Client: The target is a PqqD family protein from unclassified Euryarchaeota: MENEIIPIRVEIEWRHLESGNVIIFQKKKLSRIEEKIANILNAPKKVKRELDEMNSKLWLLMDGSNTLLEIVNEMENTFTEQIIPANERVVKSIGNFVNLGLVRIVKSGIVPDRDIKSIE

The starting nanobody, numbered sequentially, is: QVQLVESGGGLVQPRGSLRLSCAASGFTLGDYKVSWYRQAPGKEREMVSTISVGGEFTNYSDSVKGRFTISRDNAKNTVYLHMNSLKPEDTAVYYCNARRLYKSPWGQGTQVTVSS

In silico complex, binder last:
Amino acid sequence: MENEIIPIRVEIEWRHLESGNVIIFQKKKLSRIEEKIANILNAPKKVKRELDEMNSKLWLLMDGSNTLLEIVNEMENTFTEQIIPANERVVKSIGNFVNLGLVRIVKSGIVPDRDIKSIE
Amino acid sequence: QVQLVESGGGLVQPRGSLRLSCAASGFTLGDYKVSWYRQAPGKEREMVSTISVGGEFTNYSDSVKGRFTISRDNAKNTVYLHMNSLKPEDTAVYYCNARRLYKSPWGQGTQVTVSS
Repeated sequence: MENEIIPIRVEIEWRHLESGNVIIFQKKKLSRIEEKIANILNAPKKVKRELDEMNSKLWLLMDGSNTLLEIVNEMENTFTEQIIPANERVVKSIGNFVNLGLVRIVKSGIVPDRDIKSIE
Repeated sequence: QVQLVESGGGLVQPRGSLRLSCAASGFTLGDYKVSWYRQAPGKEREMVSTISVGGEFTNYSDSVKGRFTISRDNAKNTVYLHMNSLKPEDTAVYYCNARRLYKSPWGQGTQVTVSS
């Protein structure tokens, strides 16, 4: 089936704020030297990422139960003209999440019920 | 063993109410998107309502909006469909389906009959 891709957020600390926005707490990628300096200075080792309204909704949808097509359709229904063209904007945003190490792409179709039906 | 079991169906008069339950055993239902479907005799199975993993998003078919409410109780490993203002056209076998990645278990169904 055409929409076999399931974007899914990684297991990471995040909160859904009362504002409706999502905030993610991501561990900094520090070199060994930077890590030693941070330890000495007792500096924070996590970055707070507050997502805007659109990326917050996208983050919530990437829970492992929605295909890419389903996500694009839901984003378009919610944001309408603000997200035109929805497919390109959503794919770009997911790509940014993947590049940040926050989202994985699971490939392999949701198997249609025909494989379970009595034709076997 | 992994199982979904629907319950709460029965015979009800028009404008009556029922609460259907979809209880999971052998797996954590809270990790799954749960949907209710129904199938009347001679008709195709149709989606009724869906609730997201975290419960943040719900969806309803146009035919049940404003009358049916889906909810989840992860502590009881159960999803509910509260059906109000029932009509004879709501008569069907109601099925729950859970979905996560490639897993999509179904229940065996519970009959709802609204007398005309």

Consultant: Every structure and effect discussed here comes from computational prediction, not measurement.

Client: The first candidate is V53N/Y102L. Binder V53, in CDR2, rests against target D63. Y102, in CDR3, lies on target V106 and S108 and hydrogen-bonds to the K107 and S108 backbone. Does it bind better?

Consultant: No, it is predicted to bind far worse, with no reliable pose. Leucine lacks tyrosine's ring and hydroxyl, though either substitution could be responsible. The starting design remains the parent.

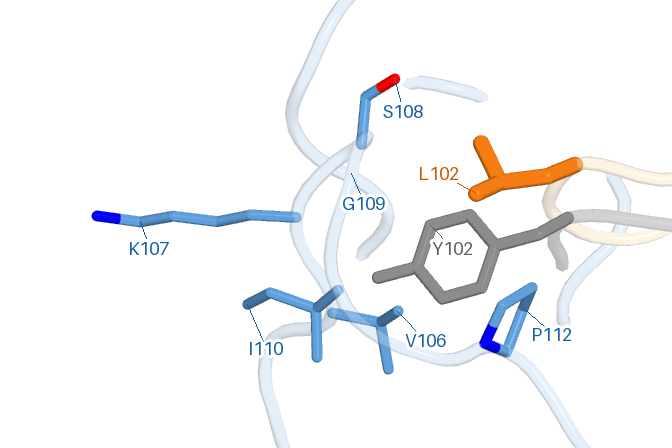
Y102L beside target V106 through I110 and P112, with the old side chain gray, the new one orange and target residues blue. In every panel, a dashed line is a polar contact in that particular model; only those that persist from model to model count as bonds in the text.

Client: E56D/Y102G removes that tyrosine's side chain and shortens binder E56, which grazes target H16 and L60. Does it weaken or strengthen binding?

Consultant: It weakens predicted binding, and the placement is uncertain. Glycine probably sacrifices packing and loosens CDR3.

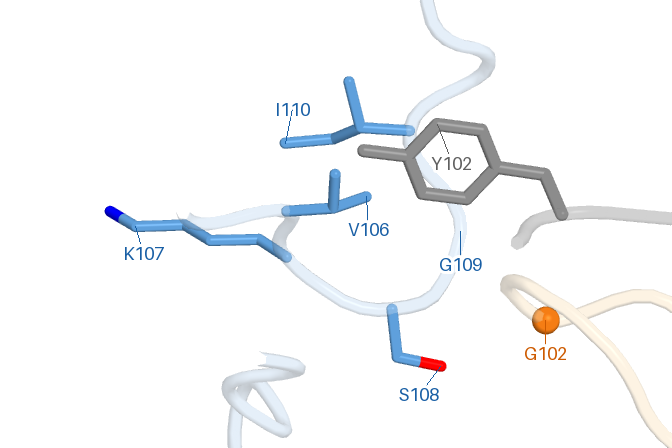
Y102G beside target V106 through I110.

Client: Binder L101 packs against target I6, G64 and V106, with a backbone hydrogen bond to G64. Is L101T/Y102F likely to reinforce the interaction?

Consultant: No, it is predicted to undermine it severely, leaving no dependable pose. Threonine offers less hydrophobic surface and phenylalanine lacks the hydroxyl; either loss may matter.

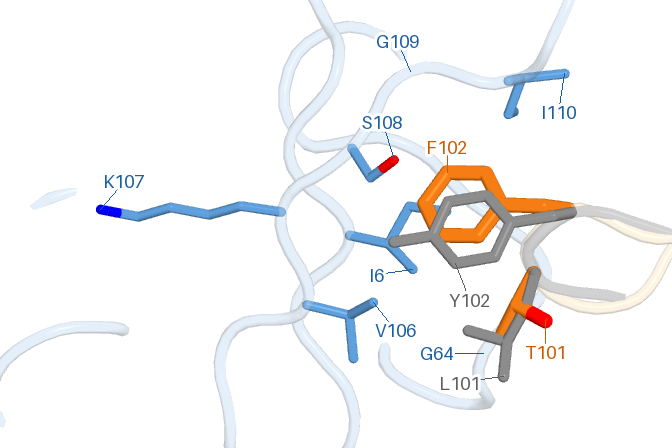
L101T/Y102F overlaid on the parent's pose, near target I6, G64 and V106 through I110.

Client: V53L/R100H/L101M also alters binder R100, which hydrogen-bonds to the target's D63 backbone. Does it bind less or more avidly than the parent?

Consultant: Much less avidly, by prediction, and no clear arrangement emerges. Histidine may not reach that backbone, and flexible methionine may fit less well than leucine.

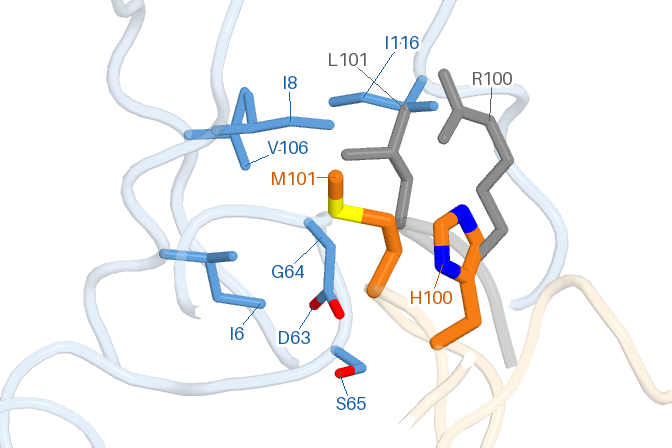
R100H/L101M near target I6, I8, D63, G64 and V106.

Client: Binder R99 forms a salt bridge with target E70. Is V53T/R99S a stronger binder than the parent?

Consultant: No, it is modelled as far weaker, without a trustworthy pose. Short, neutral serine cannot keep the bridge, although threonine beside target D63 may contribute.

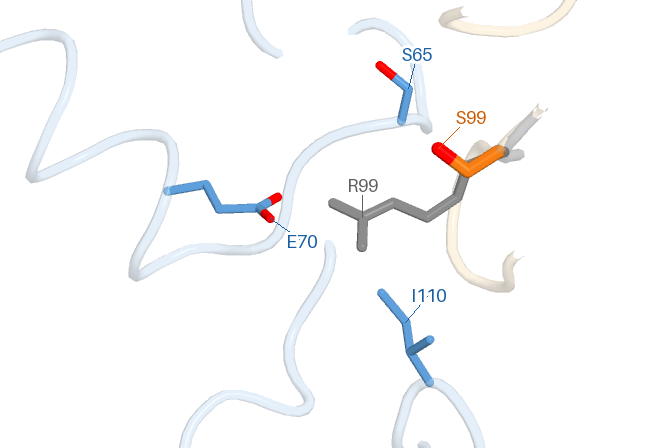
R99S overlaid on the parent's pose, near target S65, E70 and I110.

Client: L101G/K103L changes the leucine facing target I6 and V106, plus a lysine with no lasting contact. Does the nanobody bind better?

Consultant: No, predicted binding is far worse and the geometry unresolved. Losing the leucine's hydrophobic packing seems the likelier cause.

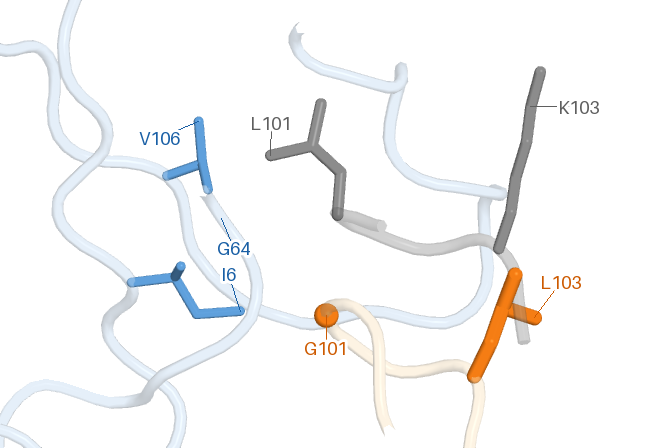
L101G/K103L with target I6, G64 and V106.

Client: Binder K33, in CDR1, hydrogen-bonds to target N66 and the S65 backbone and pairs with E70. Does K33F/R100M weaken or strengthen binding?

Consultant: It sharply weakens computed binding, with no convincing placement. Both new side chains are nonpolar, so they presumably forfeit those bonds and R100's link to target D63.

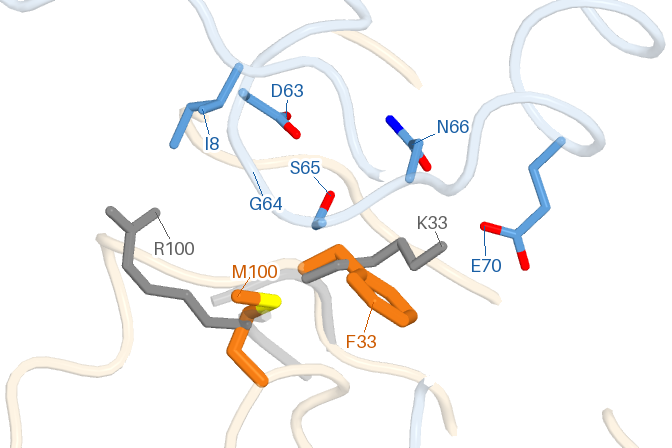
K33F/R100M overlaid on the parent's pose, near target D63, S65, N66 and E70.

Client: V53L/Y102E enlarges the residue against target D63 and replaces the ring on V106 and S108. Is the interaction likely to be reinforced?

Consultant: No, it is expected to be undermined. The pose is uncertain, but glutamate seems a poor replacement for a ring that packs and can donate a hydrogen bond.

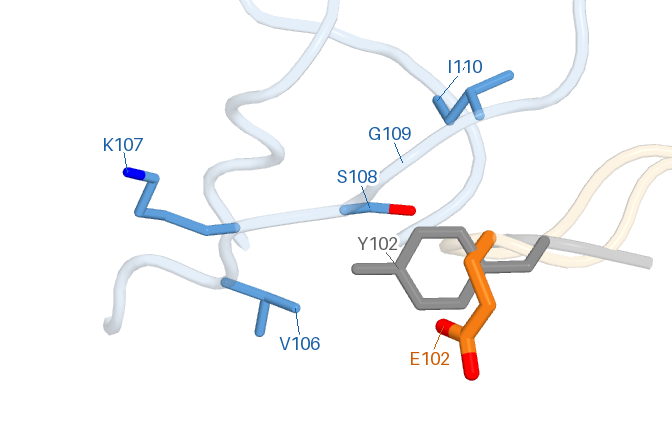
Y102E beside target V106 through I110.

Client: Binder F57, in CDR2, sits against target K57, L60 and L61, while binder K103 has no steady partner. Does F57L/K103Y bind less or more avidly?

Consultant: More avidly, by prediction, and it becomes the parent. L57 keeps the same neighbours and Y103 makes no lasting contact. The pose shifts, giving binder V53 a backbone hydrogen bond to target D63. Leucine may fit the patch more easily, but neither substitution is isolated.

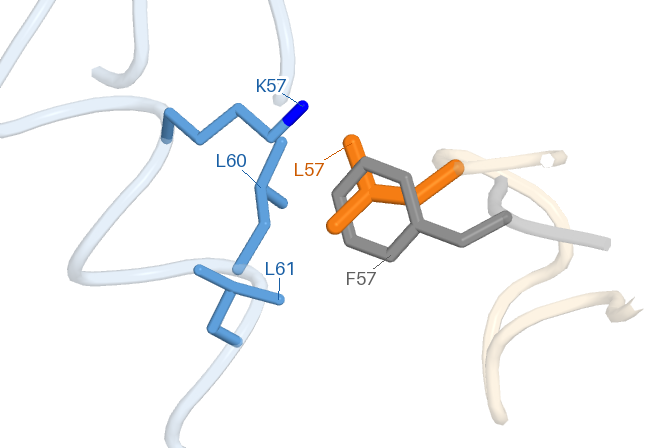
F57L with target K57, L60 and L61.

Client: V53K/Y103W alters that valine at target D63 and the unengaged tyrosine. Is it stronger than the new parent?

Consultant: No, it is predicted to be much weaker, with no settled pose. Lysine might seem suited to an aspartate neighbour, but it may be too long here.

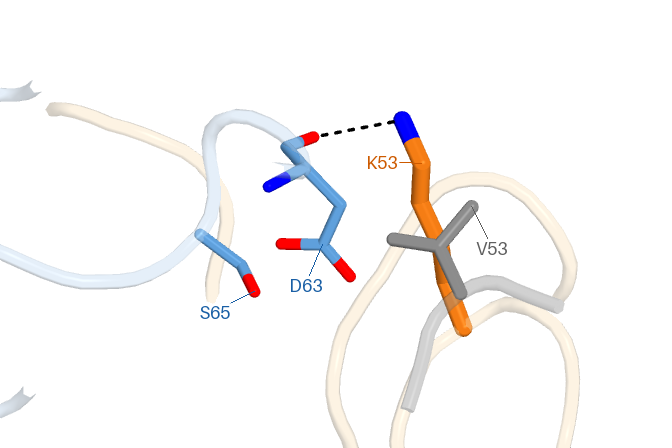
V53K near target D63 and S65.

Client: Binder E56 now leans on target H16 and L60, beside L57's patch. Y102 touches target E4, I6, K107 and S108. Does E56D/L57H/Y102G bind better?

Consultant: No, far worse in the prediction, and its contacts cannot be assigned. Polar histidine may suit the target's leucines poorly, while the other substitutions probably remove packing.

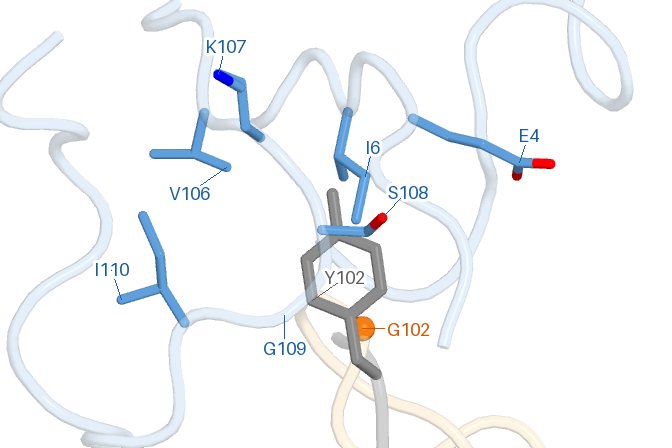
Y102G near target E4, I6 and V106 through I110.

Client: Binder S52 only brushes target D63, and R99 still pairs with target E70. Does S52L/R99K weaken or strengthen binding?

Consultant: It greatly weakens modelled binding, leaving the pose in doubt. Lysine keeps the charge, so crowding by leucine or loss of arginine's geometry may be responsible.

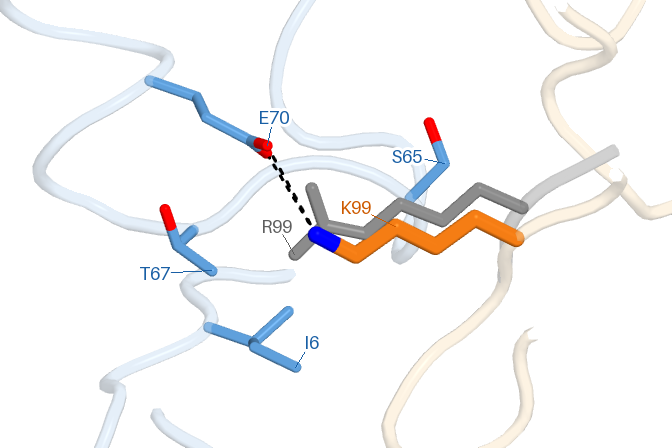
R99K near target I6, S65, T67 and E70.

Client: Binder D31 grazes target K117, Y32 has no stable contact, and V53 packs and bonds with target D63. Is D31R/Y32F/V53A likely to reinforce the interaction?

Consultant: Yes, reinforcement is predicted, and this becomes the parent. R31 lightly touches target E11, S65 and S118, F32 meets target I119, and A53 keeps only the backbone bond. As the pose shifts, binder K33 and R99 gain backbone bonds to target S65, and Y102 reaches target V111. The smaller alanine may permit closer seating while phenylalanine adds hydrophobic contact, but their shares are unknown.

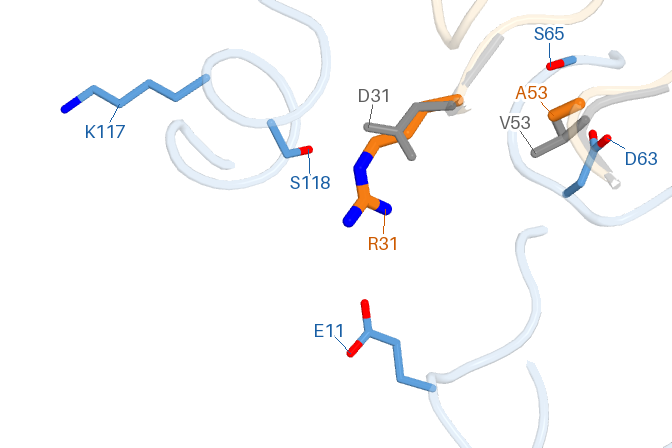
D31R/V53A with target E11, D63, S65, K117 and S118.

Client: S52G/R99L changes the serine skimming target D63 and the arginine holding S65 and E70. Does it bind less or more avidly?

Consultant: Far less avidly, as computed, with no credible placement. Leucine cannot pair with target E70, a plausible cause, though glycine may also loosen CDR2.

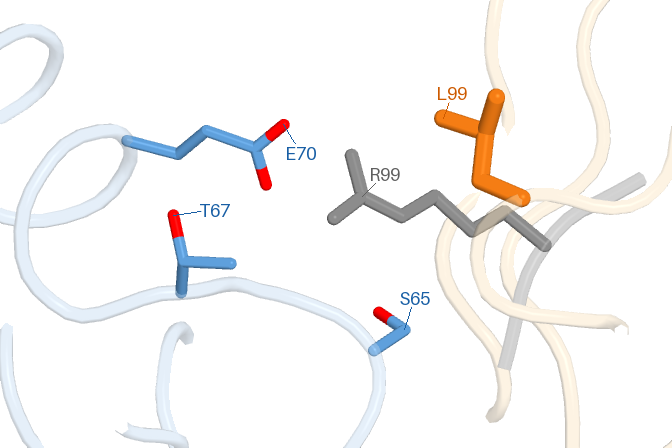
R99L near target S65, T67 and E70.

Client: A53N/R99K replaces that arginine and the alanine bonded to target D63. Is it stronger than the parent?

Consultant: No, it is predicted to be weaker. K99 keeps both the salt bridge and the backbone bond, whereas N53 touches target D63 without the hydrogen bond. That points toward asparagine, without clearing lysine.

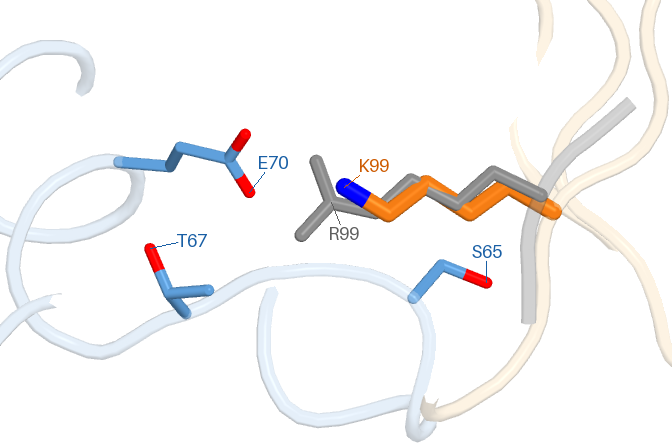
R99K with target S65, T67 and E70.

Client: L57I/R99H/Y102V changes the residues at the target's L60 patch, at E70, and at S108 and V111, respectively. Does it bind better?

Consultant: No, it is expected to bind far worse, and no firm pose emerges. Mostly neutral histidine probably loses the bridge, while isoleucine and valine may pack less well.

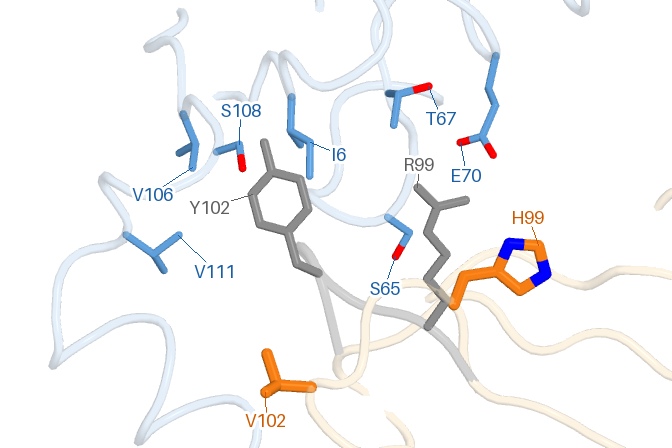
R99H/Y102V overlaid on the parent's pose, near target S65, E70, S108 and V111.

Client: L57Y/Y102W enlarges the leucine on target K57, L60 and L61 and the tyrosine on S108 and V111. Does it weaken or strengthen binding?

Consultant: It weakens predicted binding severely. Y57 merely grazes target K57, and W102 lies against target I6 and V106 through S108 without the hydrogen bond. Binder A53, L101 and Y103 also lose contacts with target D63, V106 and I119, respectively. The added bulk may unseat the nanobody.

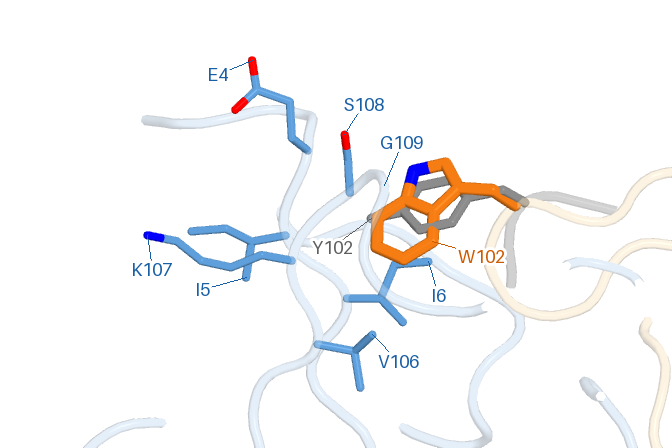
Y102W near target E4 through I6 and V106 through G109.

Client: Binder G30 has no regular contact, while R100 bonds to the target's D63 backbone and touches I119. Is G30S/R100Y likely to reinforce the interaction?

Consultant: Yes, it is predicted to, and both substitutions are kept. S30 remains unengaged, while Y100 packs against target I8, G64 and I119. Binder T28 gains a backbone bond with target I119, though A53 loses its bond to D63. A ring against these isoleucines plausibly outweighs the lost bonds, but serine could help indirectly.

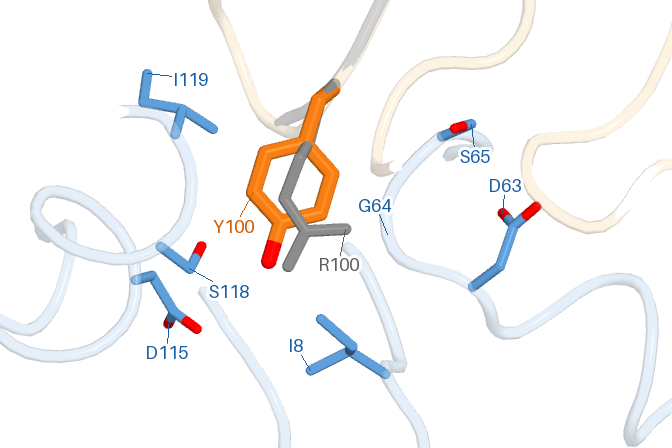
R100Y near target I8, D63, G64 and I119.

Client: Which design is best overall?

Consultant: The one carrying G30S/D31R/Y32F/V53A/F57L/R100Y/K103Y. It is predicted to bind far better than the start, with moderate confidence in its interface: QVQLVESGGGLVQPRGSLRLSCAASGFTLSRFKVSWYRQAPGKEREMVSTISAGGELTNYSDSVKGRFTISRDNAKNTVYLHMNSLKPEDTAVYYCNARYLYYSPWGQGTQVTVSS

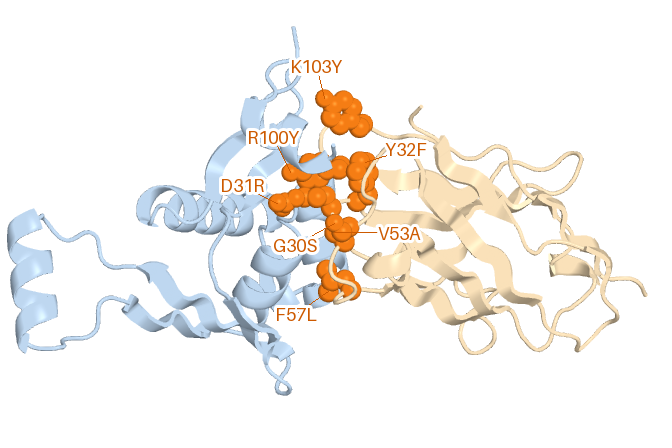
The final complex, with the target pale blue, the binder pale orange and side chains that differ from the start as orange spheres.

Client: What does this target want from a binder?

Consultant: The predictions favor a polar centre flanked by hydrophobic packing. At the centre, binder K33 hydrogen-bonds to target S65 and N66, and positively charged R99 pairs with target E70. In CDR3, they favor aromatic Y100 against target I8 and I119, aliphatic L101 against I6 and V106, and Y102, which both packs and bonds to the target's E4 and S108 backbone.

In CDR2, they favor a small residue at 53 and leucine at 57 against target L60 and L61. In CDR1, T28 and F32 engage target I119, and R31 ends up in a salt bridge with target E11.

They disfavor removing the charge at binder 33 or 99, replacing L101 or Y102, and putting larger or polar side chains at 53. Because every candidate combines substitutions, each of these preferences remains an inference.